Interviewer: The target is a ChrR-like cupin domain-containing protein from Gammaproteobacteria: MMTNEAKFHPTAEQLGGFARGTLTAGMNVVVSAHVELCDDCRGKISSLEAEAAAEMLQEIPEARPSNKEFSSMVDSIVNHPQMQLNEQGSDSVTKIHMLEHSVSLPKVLVKVASEGLVWKKLAGGINQASVTLDDQTQCEFLYMKPGSQVPVHKHQGSEVTLVLDGSFSDELGHYKQSDFVVRTASDMHQPASEEGCLCFAVLDSPLTFTKGLARLLNPFIRYRFRRATAAASL

The starting nanobody, numbered sequentially rather than by an antibody scheme, is: EVQLVESGGGLVQTGGSLRLSCTASGSISSFNAMGWYRQVPGTQYELVAGITSDGTLIYEDSVKGRFTISRDNAKNTLYLQMNSLKPEDTGMYYCAGIQLSLKSVSWGQGTQVTVSS

Modelled complex:
């Protein structure tokens, strides 16, 4: 099998958090999906997991020997969605309603999409299907039609975009399948896709449009973010 | 829930050898790291030896060269081979395993090692 070499990867902090199990469910899913697509990051995760466990061994234990768990019942659903697969696992082909062709998704995203995606049209040829994974992040599949463009915006926190099919560009680069694009506070950009792009995105804060009439959408965008994260809380 | 049970402790003379075993109720390959701790009552636990899932070995300085940690995934057993034992090695020895995905540490109940002069 020929694998594409991704040029853009999770940060060291994101890979470390994945290895230690300290990421939010949304971030854990998107990092897990990239690790399925990227051999280099898969190797890094194995090493980081060993390092994190070695650090825990070297800590002075509690006063008495006992089993101790800090697990969350909600987080375990996302962190262990692939406990047992009775499929061959090599052909994770999924029919995405907005595409005319089947797409090969990472297994964790097949599971996330398995209950069906409800697509909404946004401005600019952008289509969105929200997924509730936790109460701290807004998670969504995005389909950018060929020729589409998102208005100029900035982030108050982190936005992660994993490219699943096709490509998109912004002022800082061109991103193709398997690329894990990280944008942080104060980054401003205007994503565009000439050929079309299917992505999975995770935001830990709402976007802020900084230019033109799109600024009128900001209160609505903040409202949608609060609803998306509030639903996970209940 | 993986349970750990230690065995192989006992009384031995200075210079002698013992082999401790830690048998798991489930697969030990699920642990990202495992280790042996020891304690003299009234003192803090100290890590004696550790092994990670990628094979990295950790030894406390006073046992380096004398103790060897190993694991056998097929038998779901962690071992500690203790050679050239000294009275200072006397204590209760505990096996522990770390599962990062479950954010948990499993402990055994311990096995006594006593080294006589």
């Amino acid at each position: 099998m020929m694998t594409n070499e991704a040029k853009f990867h999770p940060t060291a902090e994101q890979l470390g958090g994945f290895a230690r199990g300290t990421l939010t469910a949304g971030m854990n899913v998107v990092v897990s999906a990239h690790v399925e697509l990227c051999d280099d990051c898969r190797g890094k995760i194995s090493s980081l997991e060993a390092e994190a466990a070695a650090e825990m061994l070297q800590e002075i234990p509690e006063a008495r020997p006992s089993n101790k768990e800090f697990s969350s019942m909600v987080d375990s659903i996302v962190n262990h969605p692939q406990m047992q697969l009775n499929e061959q696992g090599s052909d994770s082909v999924t029919k995405i309603h907005m595409l005319e062709h089947s797409v090969s998704l990472p297994k964790v995203l097949v599971k996330v999409a398995s209950e069906g995606l409800v697509w909404k049209k946004l401005a600019g040829g952008i289509n969105q299907a929200s997924v509730t994974l936790d109460d701290q992040t807004q998670c969504e599949f995005l389909y950018m039609k060929p020729g589409s463009q998102v208005p100029v915006h900035k982030h108050q926190g982190s936005e992660v975009t994993l490219v699943l099919d096709g490509s998109f560009s912004d002022e800082l680069g061109h991103y193709k399948q398997s690329d894990f694009v990280v944008r942080t506070a104060s980054d401003m950009h205007q994503p565009a896709s000439e050929e079309g792009c299917l992505c999975f995105a995770v935001l830990d804060s709402p976007l802020t449009f900084t230019k033109g009439l799109a600024r009128l959408l900001n209160p609505f965008i903040r409202y949608r973010f609060r609803r998306a994260t509030a639903a996970a809380s209940l | 829930e993986v349970q750990l049970v230690e065995s192989g402790g006992g009384l031995v003379q200075t210079g002698g050898s013992l082999r401790l075993s830690c048998t798991a109720s489930g697969s030990i390959s699920s642990f990202n790291a495992m280790g042996w701790y020891r304690q003299v009552p009234g003192t803090q636990y100290e890590l004696v030896a550790g092994i990670t899932s990628d094979g990295t070995l950790i030894y406390e300085d006073s046992v380096k060269g004398r103790f060897t940690i190993s694991r056998d995934n097929a038998k779901n057993t962690l071992y500690l081979q203790m050679n050239s034992l000294k009275p200072e090695d006397t204590g209760m020895y505990y096996c522990a395993g770390i599962q990062l995905s479950l954010k948990s540490v499993s402990w055994g109940q311990g096995t006594q090692v006593t080294v006589s002069s």

How does it sit?

Designer: It lies along a target helix, with binder Ala33, Thr52 and Ile98 covering a patch formed by target Ala50, Ala53, Ala54, Met56 and Leu57. Framework Tyr37 hydrogen-bonds to the backbone of target Leu57, while Tyr45 and Trp107 rest on the following target loop around Pro61. All structures and binding effects here are computed predictions, not measurements.

Interviewer: Each variant is compared with the best design so far, the reference. What about Ala33Ser in CDR1 with Ser104Asn in CDR3?

Designer: Predicted binding is weaker, and the complex cannot be placed reliably. Binder Ala33 sits against target Ala53 and Leu57, where a hydroxyl may be unwelcome, while Ser104 has no lasting contact. Either substitution could be responsible.

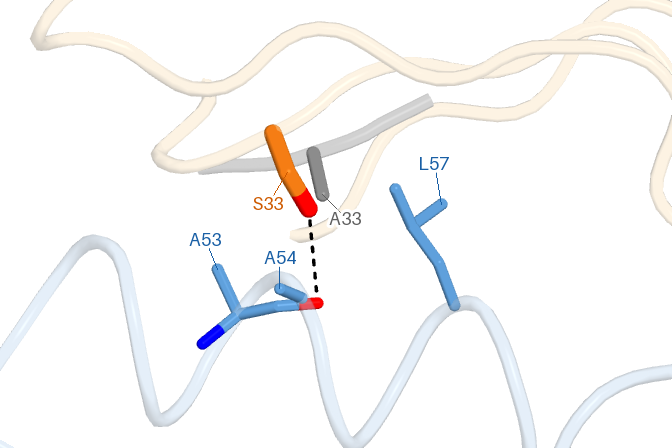
Ala33Ser near target Ala53, Ala54 and Leu57, with the old side chain gray, the new one orange and target residues blue. These views use one predicted model apiece and draw its polar contacts as dashes; the text follows the consensus of the predictions, so the two can differ.

Interviewer: And Thr52Met with Asp54Glu, both in CDR2?

Designer: Computed binding goes down sharply, with no dependable pose. Both original residues lie against target Ala50, and Thr52 also meets target Ala54. Longer side chains may not fit so close to the helix.

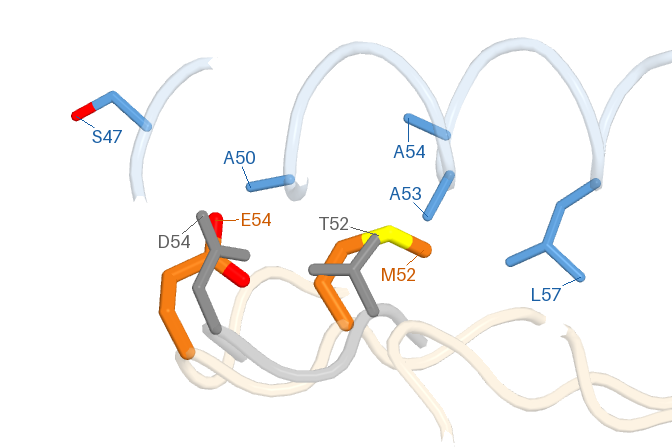
Thr52Met and Asp54Glu beside target Ala50, Ala53 and Ala54.

Interviewer: What of Thr52Ile with Val105Ala in CDR3?

Designer: This is expected to be a weaker binder, and its position is uncertain. Isoleucine adds bulk and removes a hydroxyl beside target Ala50 and Ala54, while alanine trims a residue that only grazes target Met56. Their effects cannot be separated.

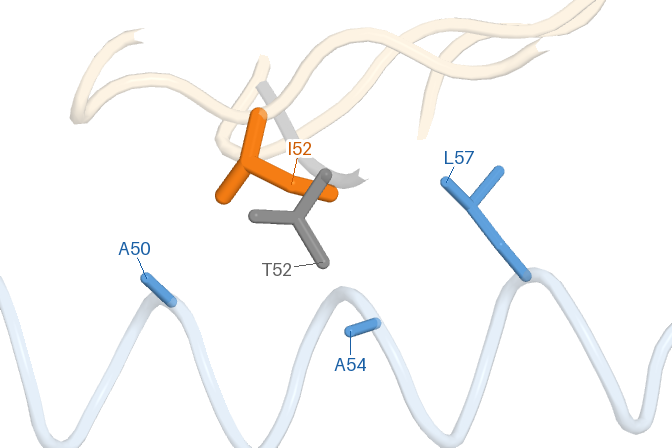
Thr52Ile with target Ala50, Ala54 and Leu57.

Interviewer: How do Leu100Trp and Lys103Arg in CDR3 fare?

Designer: Predicted binding is stronger, and this becomes the reference. Where leucine meets only target Glu49, tryptophan also covers target Ala52, Ala53 and Met56 and hydrogen-bonds to the backbone of target Ala19. Its broad ring and NH plausibly suit a nonpolar patch edged by backbone. Arg103 bonds to the backbone of target Arg20, replacing lysine's contacts with target Gly21 and Phe70. Framework Tyr94 and Gly108 also pick up target Arg64.

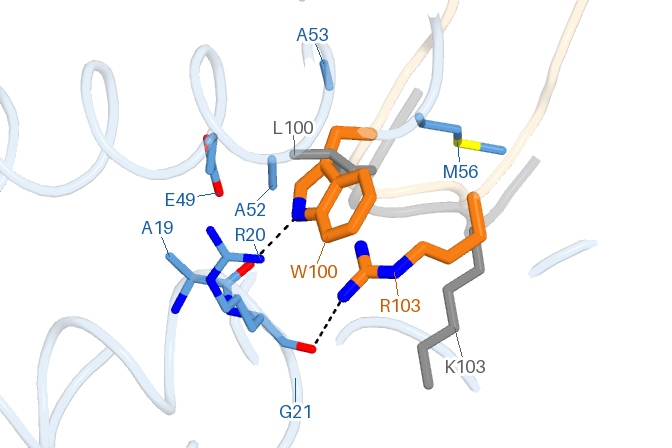
Leu100Trp and Lys103Arg with target Ala19, Arg20, Glu49 and Met56.

Interviewer: Suppose Thr52Val comes with Leu102His in CDR3?

Designer: The pair is predicted to diminish binding. Valine keeps threonine's contact with target Ala50 and adds target Ala54, binder Glu1 gains a hydrogen bond to target Asn67, and neither residue at 102 engages steadily. The contacts do not explain the loss.

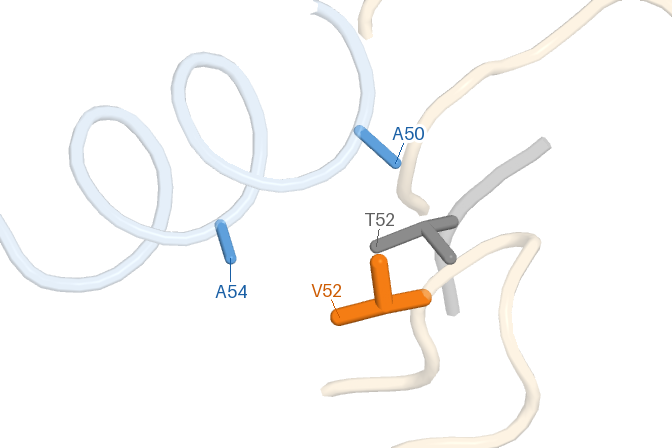
Thr52Val beside target Ala50 and Ala54.

Interviewer: What happens with Ser53Trp in CDR2 and Leu102Met?

Designer: Predicted binding is much weaker. Serine just brushes target Ala50, whereas tryptophan lies against target Ser46, and position 102 remains unengaged. A large ring may be awkward here, but the contacts reveal no clear cause.

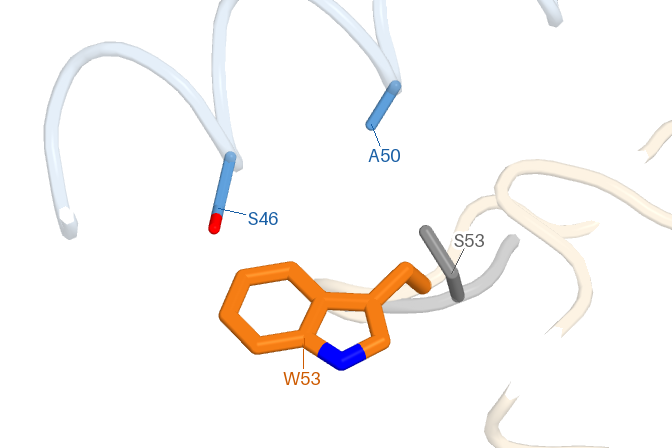
Ser53Trp with target Ser46 and Ala50.

Interviewer: And Trp100Leu with Val105Ile?

Designer: Computed binding goes down. In a shifted pose, leucine still meets target Glu49, Ala52 and Ala53 but loses target Met56 and the bond to target Ala19. Isoleucine contacts target Met56 just as valine does, so losing tryptophan is the likelier cause.

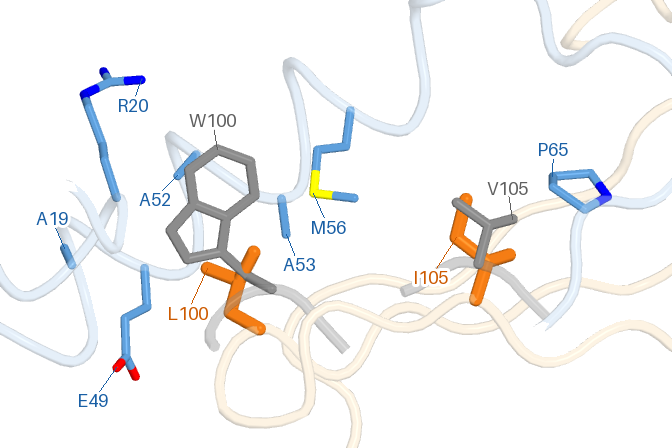
Trp100Leu and Val105Ile near target Ala19, Glu49 and Met56.

Interviewer: What about Asp54His with the CDR3 substitutions Ser101His and Ser106Phe?

Designer: Predicted binding is essentially unchanged, so the reference stays. Aspartate only skims target Ser47 and Ala50, while histidine rests on both and hydrogen-bonds to target Ser46. Positions 101 and 106 make no consistent contact before or after. The added bond brings no evident net gain.

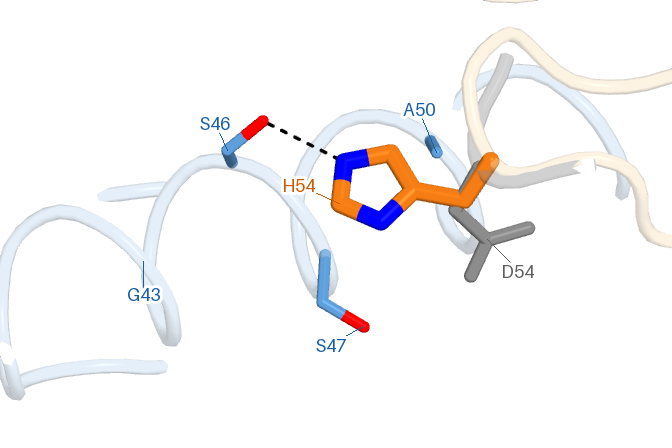
Asp54His with target Ser46, Ser47 and Ala50.

Interviewer: How about Thr52Ser with Arg103Leu?

Designer: That variant is expected to be a weaker binder. Serine, lacking threonine's methyl, loosens the contact with target Ala50. Leucine cannot make arginine's side-chain hydrogen bond to the backbone of target Arg20, and meets target Val78 as the pose moves. Either loss could matter.

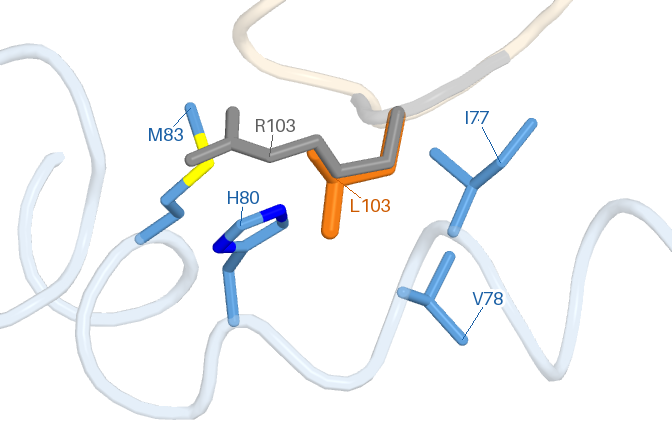
Arg103Leu near target Ile77 and Val78, with the old binder laid onto the new pose.

Interviewer: And Asn32Phe in CDR1 with Leu102Ala?

Designer: These are predicted to diminish binding greatly, and no trustworthy arrangement emerges. Binder Asn32 lightly touches target Glu49, Ala50 and Ala53, so phenylalanine might crowd the helix. Leu102 has no firm contact to lose, though it could help shape its loop.

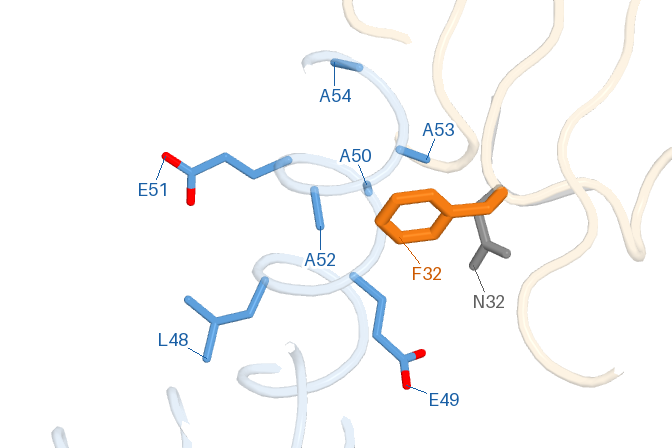
Asn32Phe near target Glu49, Ala50 and Ala53, with the variant laid onto the earlier design's pose.

Interviewer: What do Ser101His and Ser106Phe do by themselves?

Designer: Computed binding goes up, and both are carried forward. His101 reaches target Met83, where serine has no steady partner. Phe106 still lacks one, and the Tyr94 and Gly108 contacts with target Arg64 disappear, so the contacts only partly explain the gain. Since the same pair with Asp54His only matches the previous reference, His54 appears to be a cost in that setting.

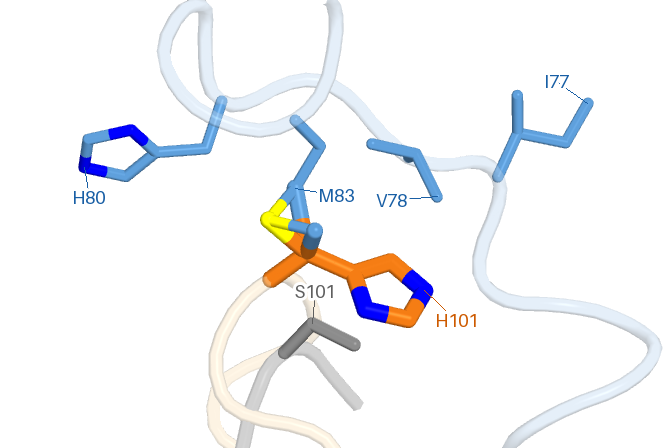
Ser101His with target Val78, His80 and Met83.

Interviewer: What about Asp54His with Ile98Val and Ser104His in CDR3?

Designer: This is expected to be a stronger binder and becomes the reference. The pose shifts, and His54 bonds to target Ser46, which aspartate does not. Val98 keeps target Ala53 and Leu57 but gives up target Met56. Unlike the unengaged serine, His104 lies against target Pro65 and Phe70, and binder Leu102 joins it on Phe70, while His101 leaves target Met83. Ring-to-ring packing may help, but no single substitution can take the credit.

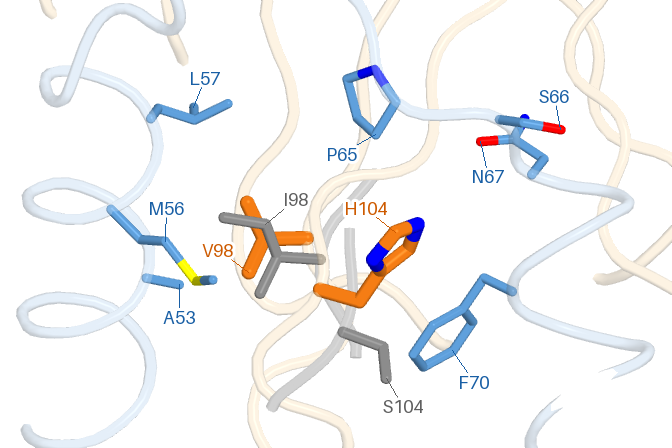
Ile98Val and Ser104His with target Ala53, Leu57, Pro65 and Phe70.

Interviewer: And Ala33Glu and Met34Leu in CDR1, with His104Phe?

Designer: Predicted binding is far weaker, and the placement is unresolved. Glutamate would put a charge against target Ala53 and Leu57, a plausible culprit. However, Met34 grazes target Leu57 and His104 lies on target Pro65 and Phe70, so those changes may contribute.

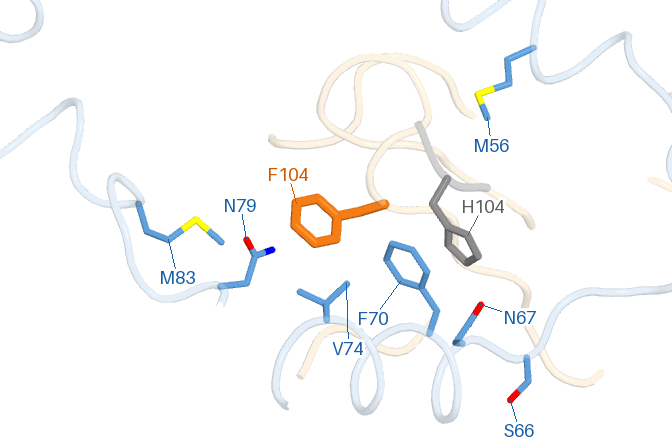
His104Phe near target Asn67 and Phe70, with the variant laid onto the earlier design's pose.

Interviewer: What of Ile58Glu in CDR2 with Val98Asp?

Designer: Computed binding goes down steeply, leaving no credible pose. Binder Ile58 rests on target Gln58, and Val98 on target Ala53 and Leu57. Both become acidic, and burying a carboxylate without a partner is probably costly, especially at 98.

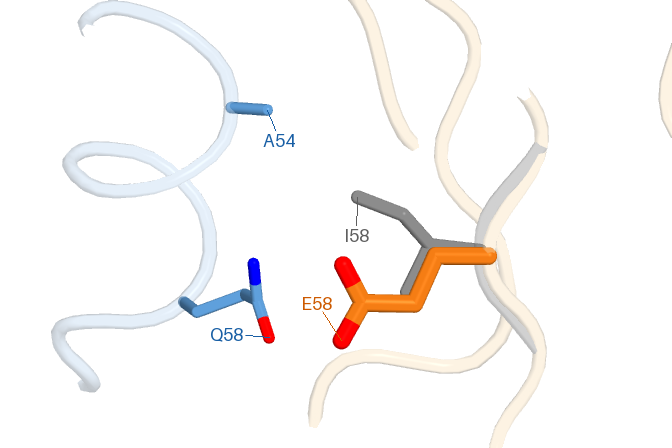
Ile58Glu near target Ala54 and Gln58, with the variant laid onto the earlier design's pose.

Interviewer: How do His54Asn, Val98Ile and Phe106Ser compare?

Designer: Together they are predicted to diminish binding. Asparagine loses the bond to target Ser46. Phe106 lies on target Asn67 and Phe70 in the current reference, whereas serine scarcely reaches Asn67. Isoleucine regains target Met56, but the pose moves and binder Leu102 and His104 also leave target Phe70. Losing that cluster may outweigh the recovered contact.

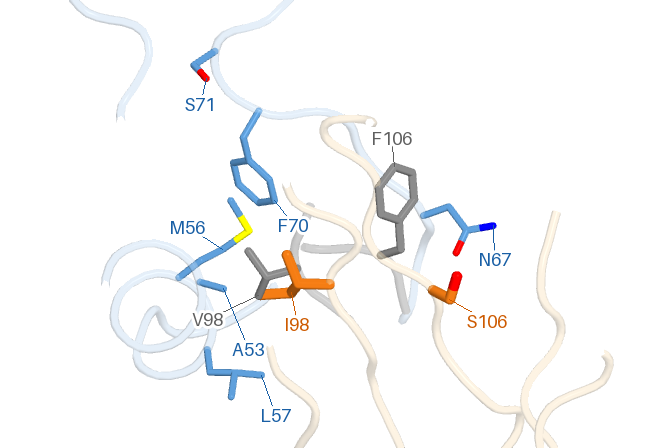
Val98Ile and Phe106Ser with target Met56, Leu57, Asn67 and Phe70.

Interviewer: And Asn32Met, His54Asn and Arg103Tyr?

Designer: The variant is expected to be a much weaker binder, with no reliable binding geometry. It replaces the residues bonding to target Ser46 and Arg20, and lengthens a side chain close to target Ala50 and Ala53. Any of these could contribute.

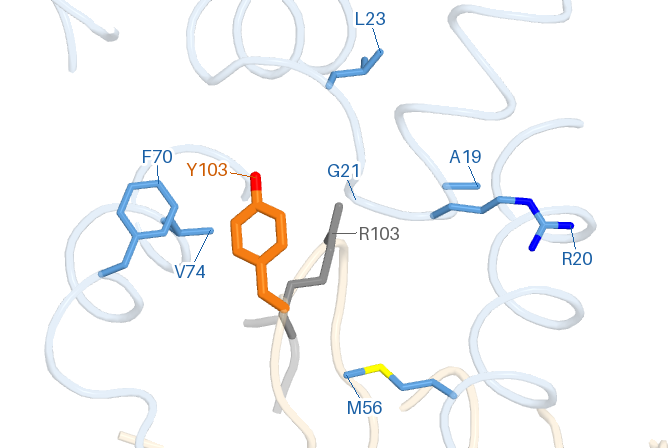
Arg103Tyr near target Ala19, Arg20 and Gly21.

Interviewer: Which design is best overall?

Designer: It carries Asp54His, Ile98Val, Leu100Trp, Ser101His, Lys103Arg, Ser104His and Ser106Phe. Predicted binding is far stronger than at the start, although the modelled interface is only moderately confident.

Its sequence is: EVQLVESGGGLVQTGGSLRLSCTASGSISSFNAMGWYRQVPGTQYELVAGITSHGTLIYEDSVKGRFTISRDNAKNTLYLQMNSLKPEDTGMYYCAGVQWHLRHVFWGQGTQVTVSS

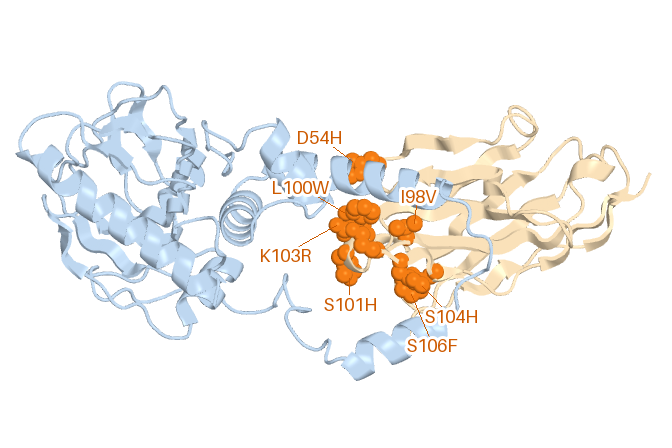
The final complex, with the target pale blue, the binder pale orange and side chains that differ from the start as orange spheres.

Interviewer: What does this target want from a binder?

Designer: The predictions favor compact, uncharged side chains against its alanine-rich helix: Ala33 and Val98 over target Ala53 and Leu57, and Thr52 over target Ala50. They favor tryptophan at 100, covering target Met56 and bonding to the backbone of target Ala19, with Arg103 bonding to that of target Arg20. Binder Leu102, His104 and Phe106 gather around target Phe70, while framework Tyr37, Tyr94 and Trp107 hold the stretch from target Leu57 to Asn67. His54 reaches target Ser46, but its benefit is unproven.

Because the substitutions come in groups, the cautions are inferences. The predictions argue against acidic residues at binder positions 33, 58 and 98, bulk at 32 and 53, and replacing Thr52, Trp100, Leu102 or Arg103.